Scientist: A phenylalanine on a helix of the target, the Holliday junction resolvase RuvC from a Zixibacteria bacterium, stands out as the site's only aromatic residue in a helix. Our binder is a nanobody, numbered sequentially along its chain.

The target is: MSPKTRILGIDPGISVTGYGLIDYQAQQAKLVECGVIKSKTNHSSAERYQQMYAGIKEVIKNHKPECLAVEDSFLGKNFKSAKILGGAKAVILLAGAESKLKTCEYSPREIKMAVVGRGEASKEQVNYMVSSILKLKSAPHPEDASDALAVALCCAFRSNLSRGR

The starting nanobody is: QVQLQESGGGLVQPGGSLRLSCAASGSISSIFYRGWYRQAPGKQREQVATILSNGSTYYADSVKGRFTISRDNAKNTVYLQMNSLKPEDTAVYYCNALAVLSDGGFQFSWGQGTQVTVSS

Backbone model:
Amino acid sequence: MSPKTRILGIDPGISVTGYGLIDYQAQQAKLVECGVIKSKTNHSSAERYQQMYAGIKEVIKNHKPECLAVEDSFLGKNFKSAKILGGAKAVILLAGAESKLKTCEYSPREIKMAVVGRGEASKEQVNYMVSSILKLKSAPHPEDASDALAVALCCAFRSNLSRGR
Amino acid sequence: QVQLQESGGGLVQPGGSLRLSCAASGSISSIFYRGWYRQAPGKQREQVATILSNGSTYYADSVKGRFTISRDNAKNTVYLQMNSLKPEDTAVYYCNALAVLSDGGFQFSWGQGTQVTVSS
């Protein structure tokens, strides 16, 4: 019996953070759950980070993943946006570390390469492949949840969790 | 189950050429994409070249113009023609594939790897 690994993928955002859980066994992925964590837009950044942290910790508590994978923030954005996303990523990594999870970061290009086979794939191509790989009847909603599942799939395919001999 | 087997690695002098092969076997309905990654000692595995089911190809910047990926669908085999090899190309080369199995499932697989060493 091949070992089963539960992977939590995260698509960071201060207002809306996507999460996706998969089980990876015998080189095949199965959906466990996906969704979003929302913060209140009329709250301070600190309060919104706390809401994000609390939501991530609840997902970890409920599903007990072995690995946490997060999309690495990149500098395609203005300075304010990059700073905010960097903070969101830090909160997510902290939650994973406190829960003693193996944590991995993947660039948007790496995720697209793993899921679609090309680094310049559109979000639509990524979402189509997520649904196909996980045998979903319809694309996960909202799109942030589908993006988080793509991060989890990238982790499953790229991290040698299956002991790629 | 999909199995991938690489061959064609070896020792070559700088400026030389090698052709790697990767044969896929198993109950395969189709292959969505396949390609080559490499891993040098102490480094993470990195993308080298990929070919999609429609024939589109993609290359890492470090190998563009020197490496060519191709396939023979009748043999379920993908190739990597490596020309103008440099010491920096020294690595274990792994093929991979995202395949659709005969039962409709998707399976992502790695090969066992083949060593390429470029030194004088």

How do they meet?

Colleague: These structures and binding effects, however plausible, are computed rather than measured. That phenylalanine, Phe157, touches the binder's Leu98 and Phe108 in CDR3, a loop that also reaches target Gln27, Ser132 and Ile133. CDR1 and CDR2 cover the target from Ala114 to Arg118.

Scientist: What do Y33F in CDR1 and S109T in CDR3 do together?

Colleague: Predicted affinity is much lower, and no reliable pose emerges. Tyr33 hydrogen-bonds to the backbone of target Ala114 and rests against Val116 and Gly117, whereas Ser109 only grazes target Gln27. Losing the tyrosine hydroxyl may be the cost, but the mutations aren't separated.

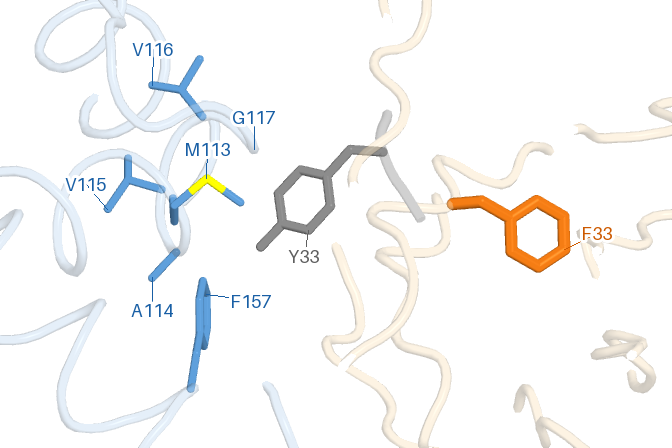
Y33F overlaid on the starting pose near target Ala114, Val116 and Gly117, with the old side chain gray, the new one orange and target residues blue. The close-ups each come from a single predicted structure, whose polar contacts are dashed; the text follows the consensus of the predictions, so the two can differ.

Scientist: And F108H, in CDR3?

Colleague: Predicted binding is improved, making this the current lead. Like phenylalanine, histidine lies against target Phe157 and pairs its backbone with Gln27. Elsewhere, the binder's Tyr58 leaves target Arg118 for Arg109 and Met113. A more polar ring may suit this spot, though its own contacts don't explain the gain.

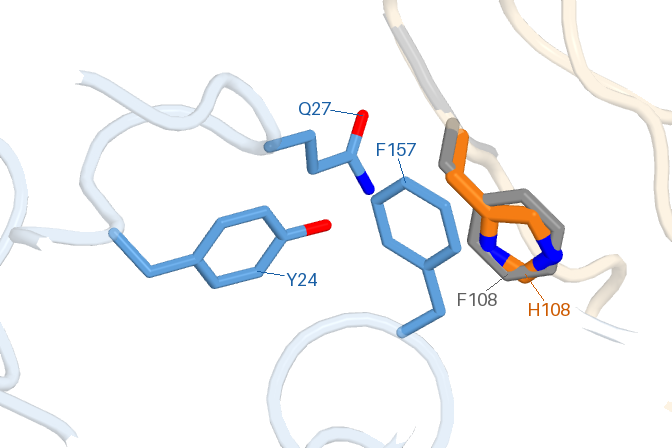
F108H beside target Tyr24, Gln27 and Phe157.

Scientist: What about Y58R, in CDR2?

Colleague: This mutant is predicted to bind far more weakly, with no dependable pose. Tyr58 hydrogen-bonds to target Arg109 and touches Met113 and Glu120. An arginine would bring positive charge close to Arg109, so repulsion is a reasonable inference.

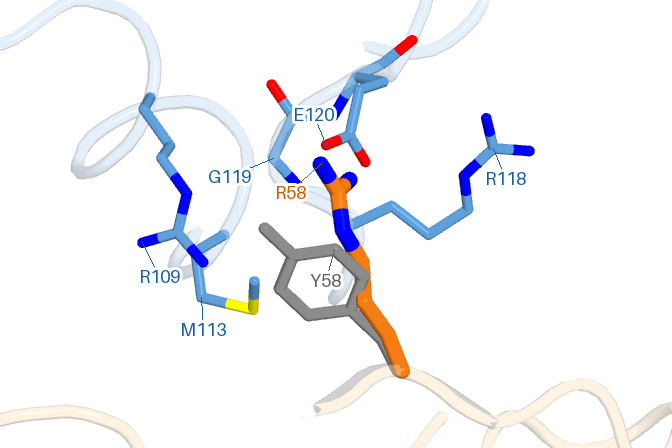
Y58R overlaid on the lead's pose near target Arg109, Met113 and Glu120.

Scientist: Suppose CDR3 takes G105H and F106N.

Colleague: Predicted binding is reduced. His105 contacts target Gln28, which glycine hardly reached. Asn106 hydrogen-bonds to the backbones of target Ser132 and Ile133, but covers only Ile133, where phenylalanine covered both. The binder's Tyr58 also returns to target Arg118. The new bonds may not repay the lost aromatic surface, although either mutation could be responsible.

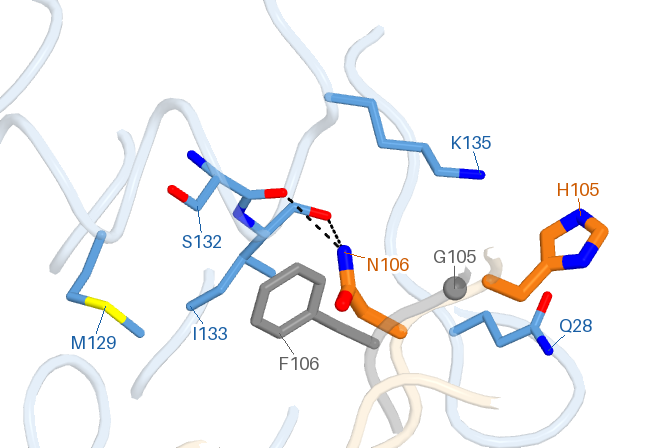
G105H and F106N with target Gln28, Ser132 and Ile133.

Scientist: How do F32L and Y33W fare in CDR1?

Colleague: The pair is predicted to be severely damaging. Residue 32 moves from target Met129 to Ile133, and Trp33 bonds to the backbone of target Val115 instead of Ala114. The binder shifts, making some new contacts but pulling its Gln47 off target Met113 and its Leu52 off Gly117.

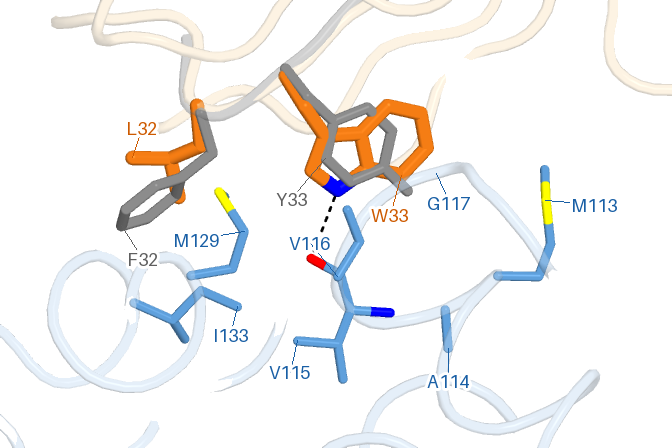
F32L and Y33W, with the binders superposed, near target Ala114, Val115, Met129 and Ile133.

Scientist: Take Q107L with H108I, in CDR3.

Colleague: Predicted affinity is far lower, and the binder adopts a different pose. Gln107 and His108 both hydrogen-bond to target Gln27, and the mutant loses both links. Leu107 merely brushes target Asn160, while Ile108 touches Ala114 and Phe157. The loop seems to lose its anchor, but I can't say which mutation dislodges it.

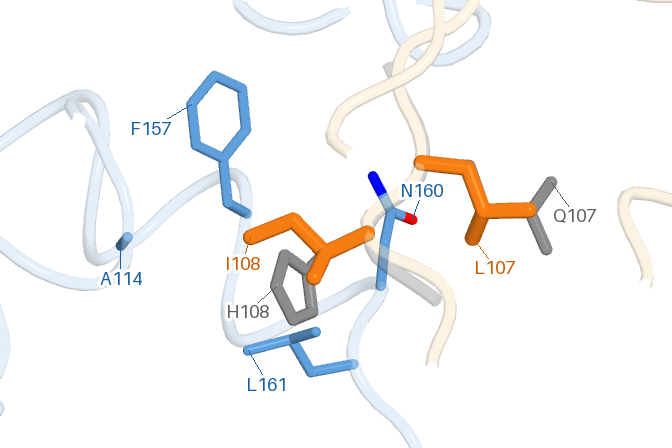
Q107L and H108I, with the binders superposed, near target Ala114, Phe157 and Asn160.

Scientist: What happens with Y58K and H108A?

Colleague: Predicted binding is sharply reduced, leaving no credible pose. Lysine would again put positive charge beside target Arg109, and alanine removes the ring that meets target Phe157. Either could be costly.

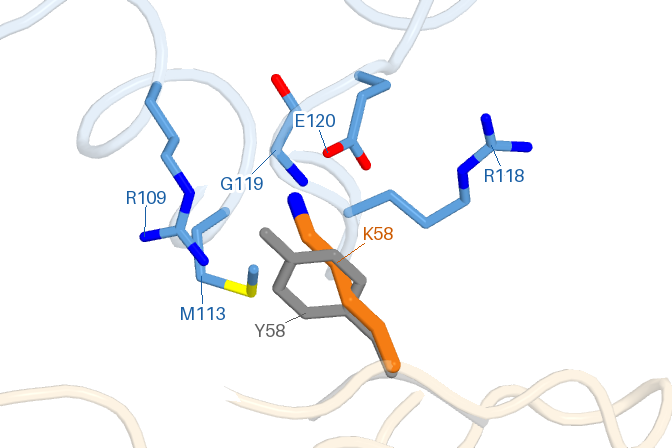
Y58K overlaid on the lead's pose near target Arg109, Met113 and Glu120.

Scientist: And D103H with S109L, both in CDR3?

Colleague: They are predicted to be very damaging, and the pose is uncertain. Asp103 scarcely touches target Lys135, though its charge may complement it. In the current lead, Ser109 hydrogen-bonds to target Gln27, which leucine's side chain cannot do. Either loss might matter.

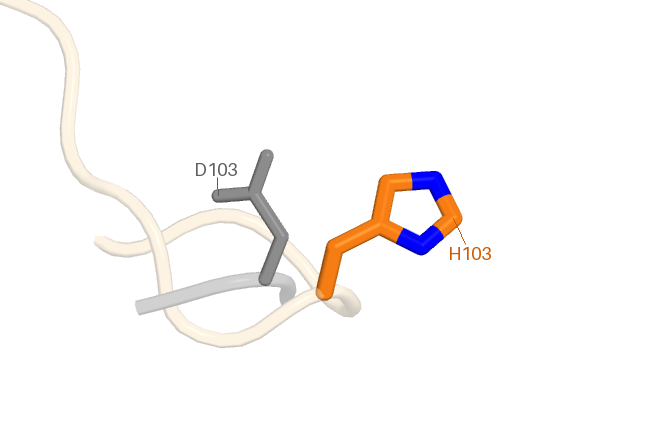
D103H overlaid on the lead's pose, with no target residue close enough to draw.

Scientist: What does F32L do alone?

Colleague: It is predicted to bind much more weakly. Leucine again abandons target Met129 for Ile133, and the binder shifts, losing the same contacts with target Met113 and Gly117. So this mutation does harm without Y33W. Phenylalanine's broad, flat ring probably seats CDR1 in a way branched leucine cannot.

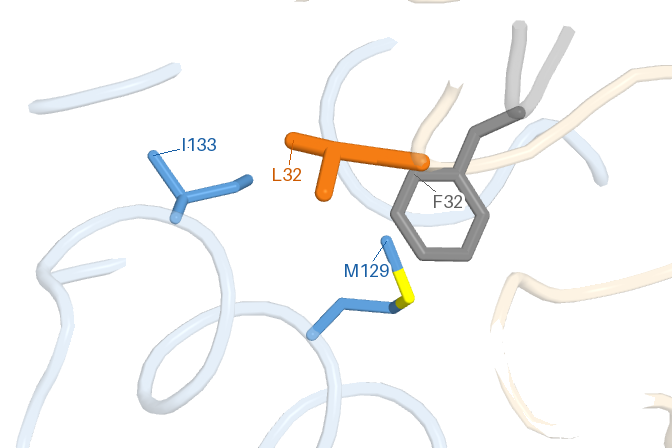
F32L beside target Met129 and Ile133.

Scientist: How about G104F and F106Y, in CDR3?

Colleague: Predicted affinity is much lower. Phe104 reaches target Lys135, which glycine only skirted. Tyr106 keeps target Ile133 but leaves Ser132 for Gln27, Gln28 and Ala29. The pose shifts, and the binder's Tyr33 no longer nestles against target Ala114. Losing a flexible glycine or adding a hydroxyl could each reshape the loop.

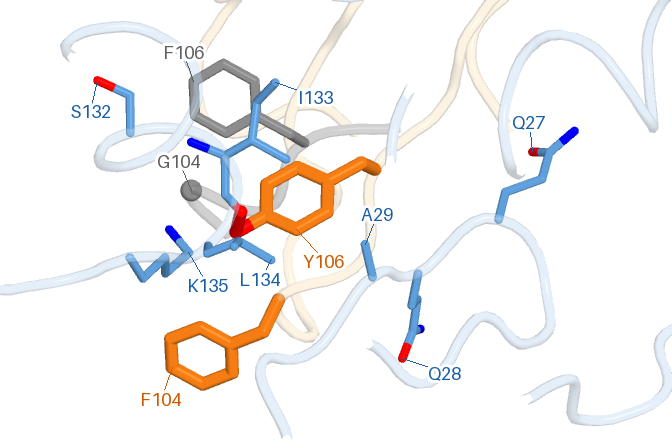
G104F and F106Y with target Gln27, Gln28, Ile133 and Lys135.

Scientist: What of Y58D in CDR2 with F106W in CDR3?

Colleague: This mutant is predicted to bind more tightly and becomes the current lead, keeping His108. Asp58 replaces tyrosine's hydrogen bond to target Arg109 with a salt bridge, still touches Met113, and bonds to the backbone of Gly119. Trp106 retains target Ser132 and Ile133, extends to Met129, and bonds to the Ser132 backbone. Complementary charge and a larger ring both look helpful, but their shares are unknown.

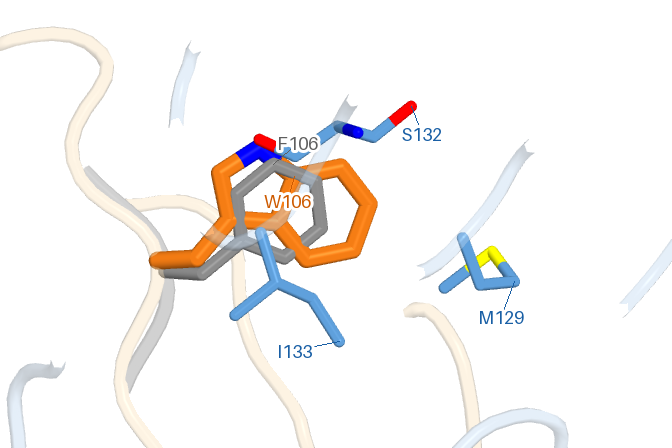
F106W against target Met129, Ser132 and Ile133.

Scientist: And F32L on this background?

Colleague: Predicted binding is again greatly reduced. Phe32 here contacts target Val116 and Met129, and leucine gives up both for Ile133. The binder shifts, with its Tyr33 losing its close fit to target Ala114. The preference for the ring apparently survives changes in the other loops.

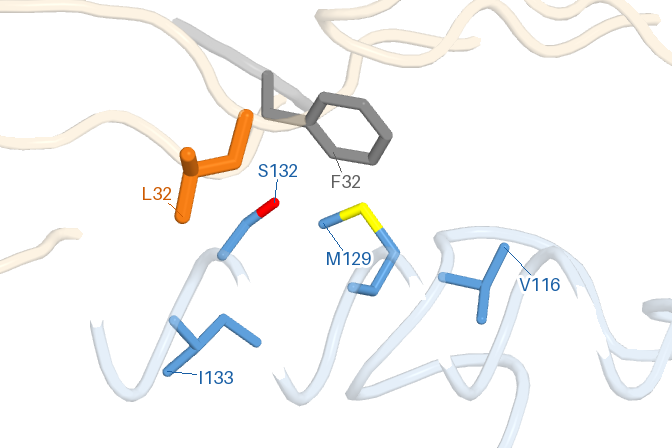
F32L near target Val116, Met129 and Ile133.

Scientist: What comes of Y33D with G105S?

Colleague: The combination is predicted to be highly damaging, with no trustworthy pose. Aspartate would put a short, charged side chain where tyrosine covers target Ala114, Val116 and Gly117, a largely nonpolar surface. Gly105 has little contact with the target, so I suspect Y33D, without being able to isolate it.

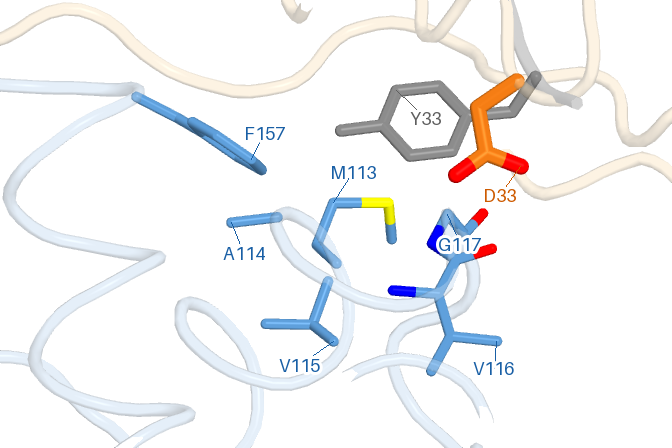
Y33D overlaid on the lead's pose near target Ala114, Val116 and Gly117.

Scientist: And W106E by itself?

Colleague: Predicted affinity is far lower, and no convincing pose remains. Glutamate removes the ring spread across target Met129, Ser132 and Ile133. Burying a charge against methionine and isoleucine is probably costly too.

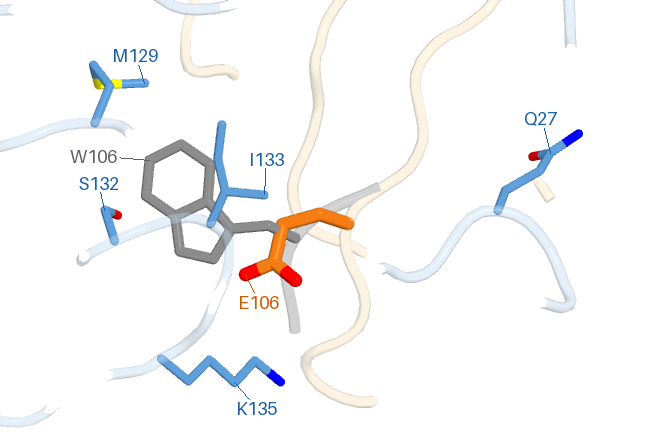
W106E overlaid on the lead's pose near target Met129, Ser132 and Ile133.

Scientist: What about G105T and Q107L, in CDR3?

Colleague: They are predicted to be advantageous, and both join the current lead. Thr105 settles against target Gln28, which glycine only approached. Leu107 gives up glutamine's hydrogen bond but lies along target Gln27 and Gln28. New hydrogen bonds link the binder's Val2 to target Gln27 and its His108 to target Tyr24. Closer packing may explain the gain, though neither mutation earns sole credit. The earlier loss with Q107L may therefore reflect H108I or the different background.

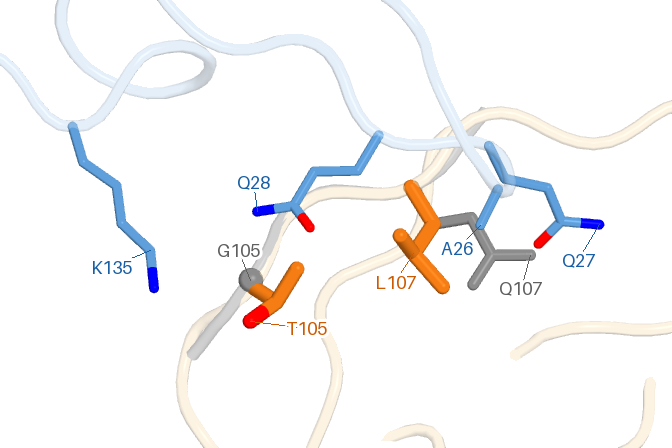
G105T and Q107L beside target Gln27 and Gln28.

Scientist: Which design is best overall?

Colleague: That one, carrying Y58D, G105T, F106W, Q107L and F108H. Its predicted affinity is far higher than the starting nanobody's, and its interface is modelled with confidence.

Its sequence is: QVQLQESGGGLVQPGGSLRLSCAASGSISSIFYRGWYRQAPGKQREQVATILSNGSTDYADSVKGRFTISRDNAKNTVYLQMNSLKPEDTAVYYCNALAVLSDGTWLHSWGQGTQVTVSS

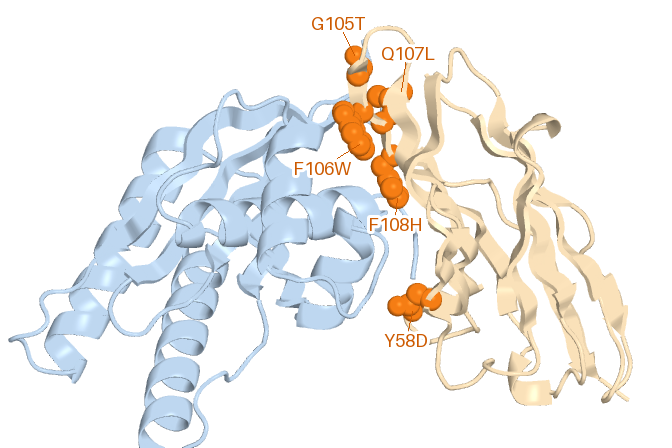
The final complex, with the target pale blue, the binder pale orange and side chains that differ from the start as orange spheres.

Scientist: So what does this target want from a binder?

Colleague: The predictions favor aromatic rings on its nonpolar patches: the binder's Phe32 on target Val116 and Met129, Tyr33 along target Ala114 to Gly117, and Trp106 across target Met129, Ser132 and Ile133. They favor histidine at binder position 108, against target Phe157 with its backbone paired to Gln27, and an acidic residue at 58 facing target Arg109. The binder's Thr105 and Leu107 suit the surface around target Gln27 and Gln28.

The clearest things to avoid in the binder are leucine at 32, positive charge at 58 and glutamate at 106. Replacing Tyr33 or Ser109, or removing the ring at 108, also looks risky, though that evidence comes only from paired mutations.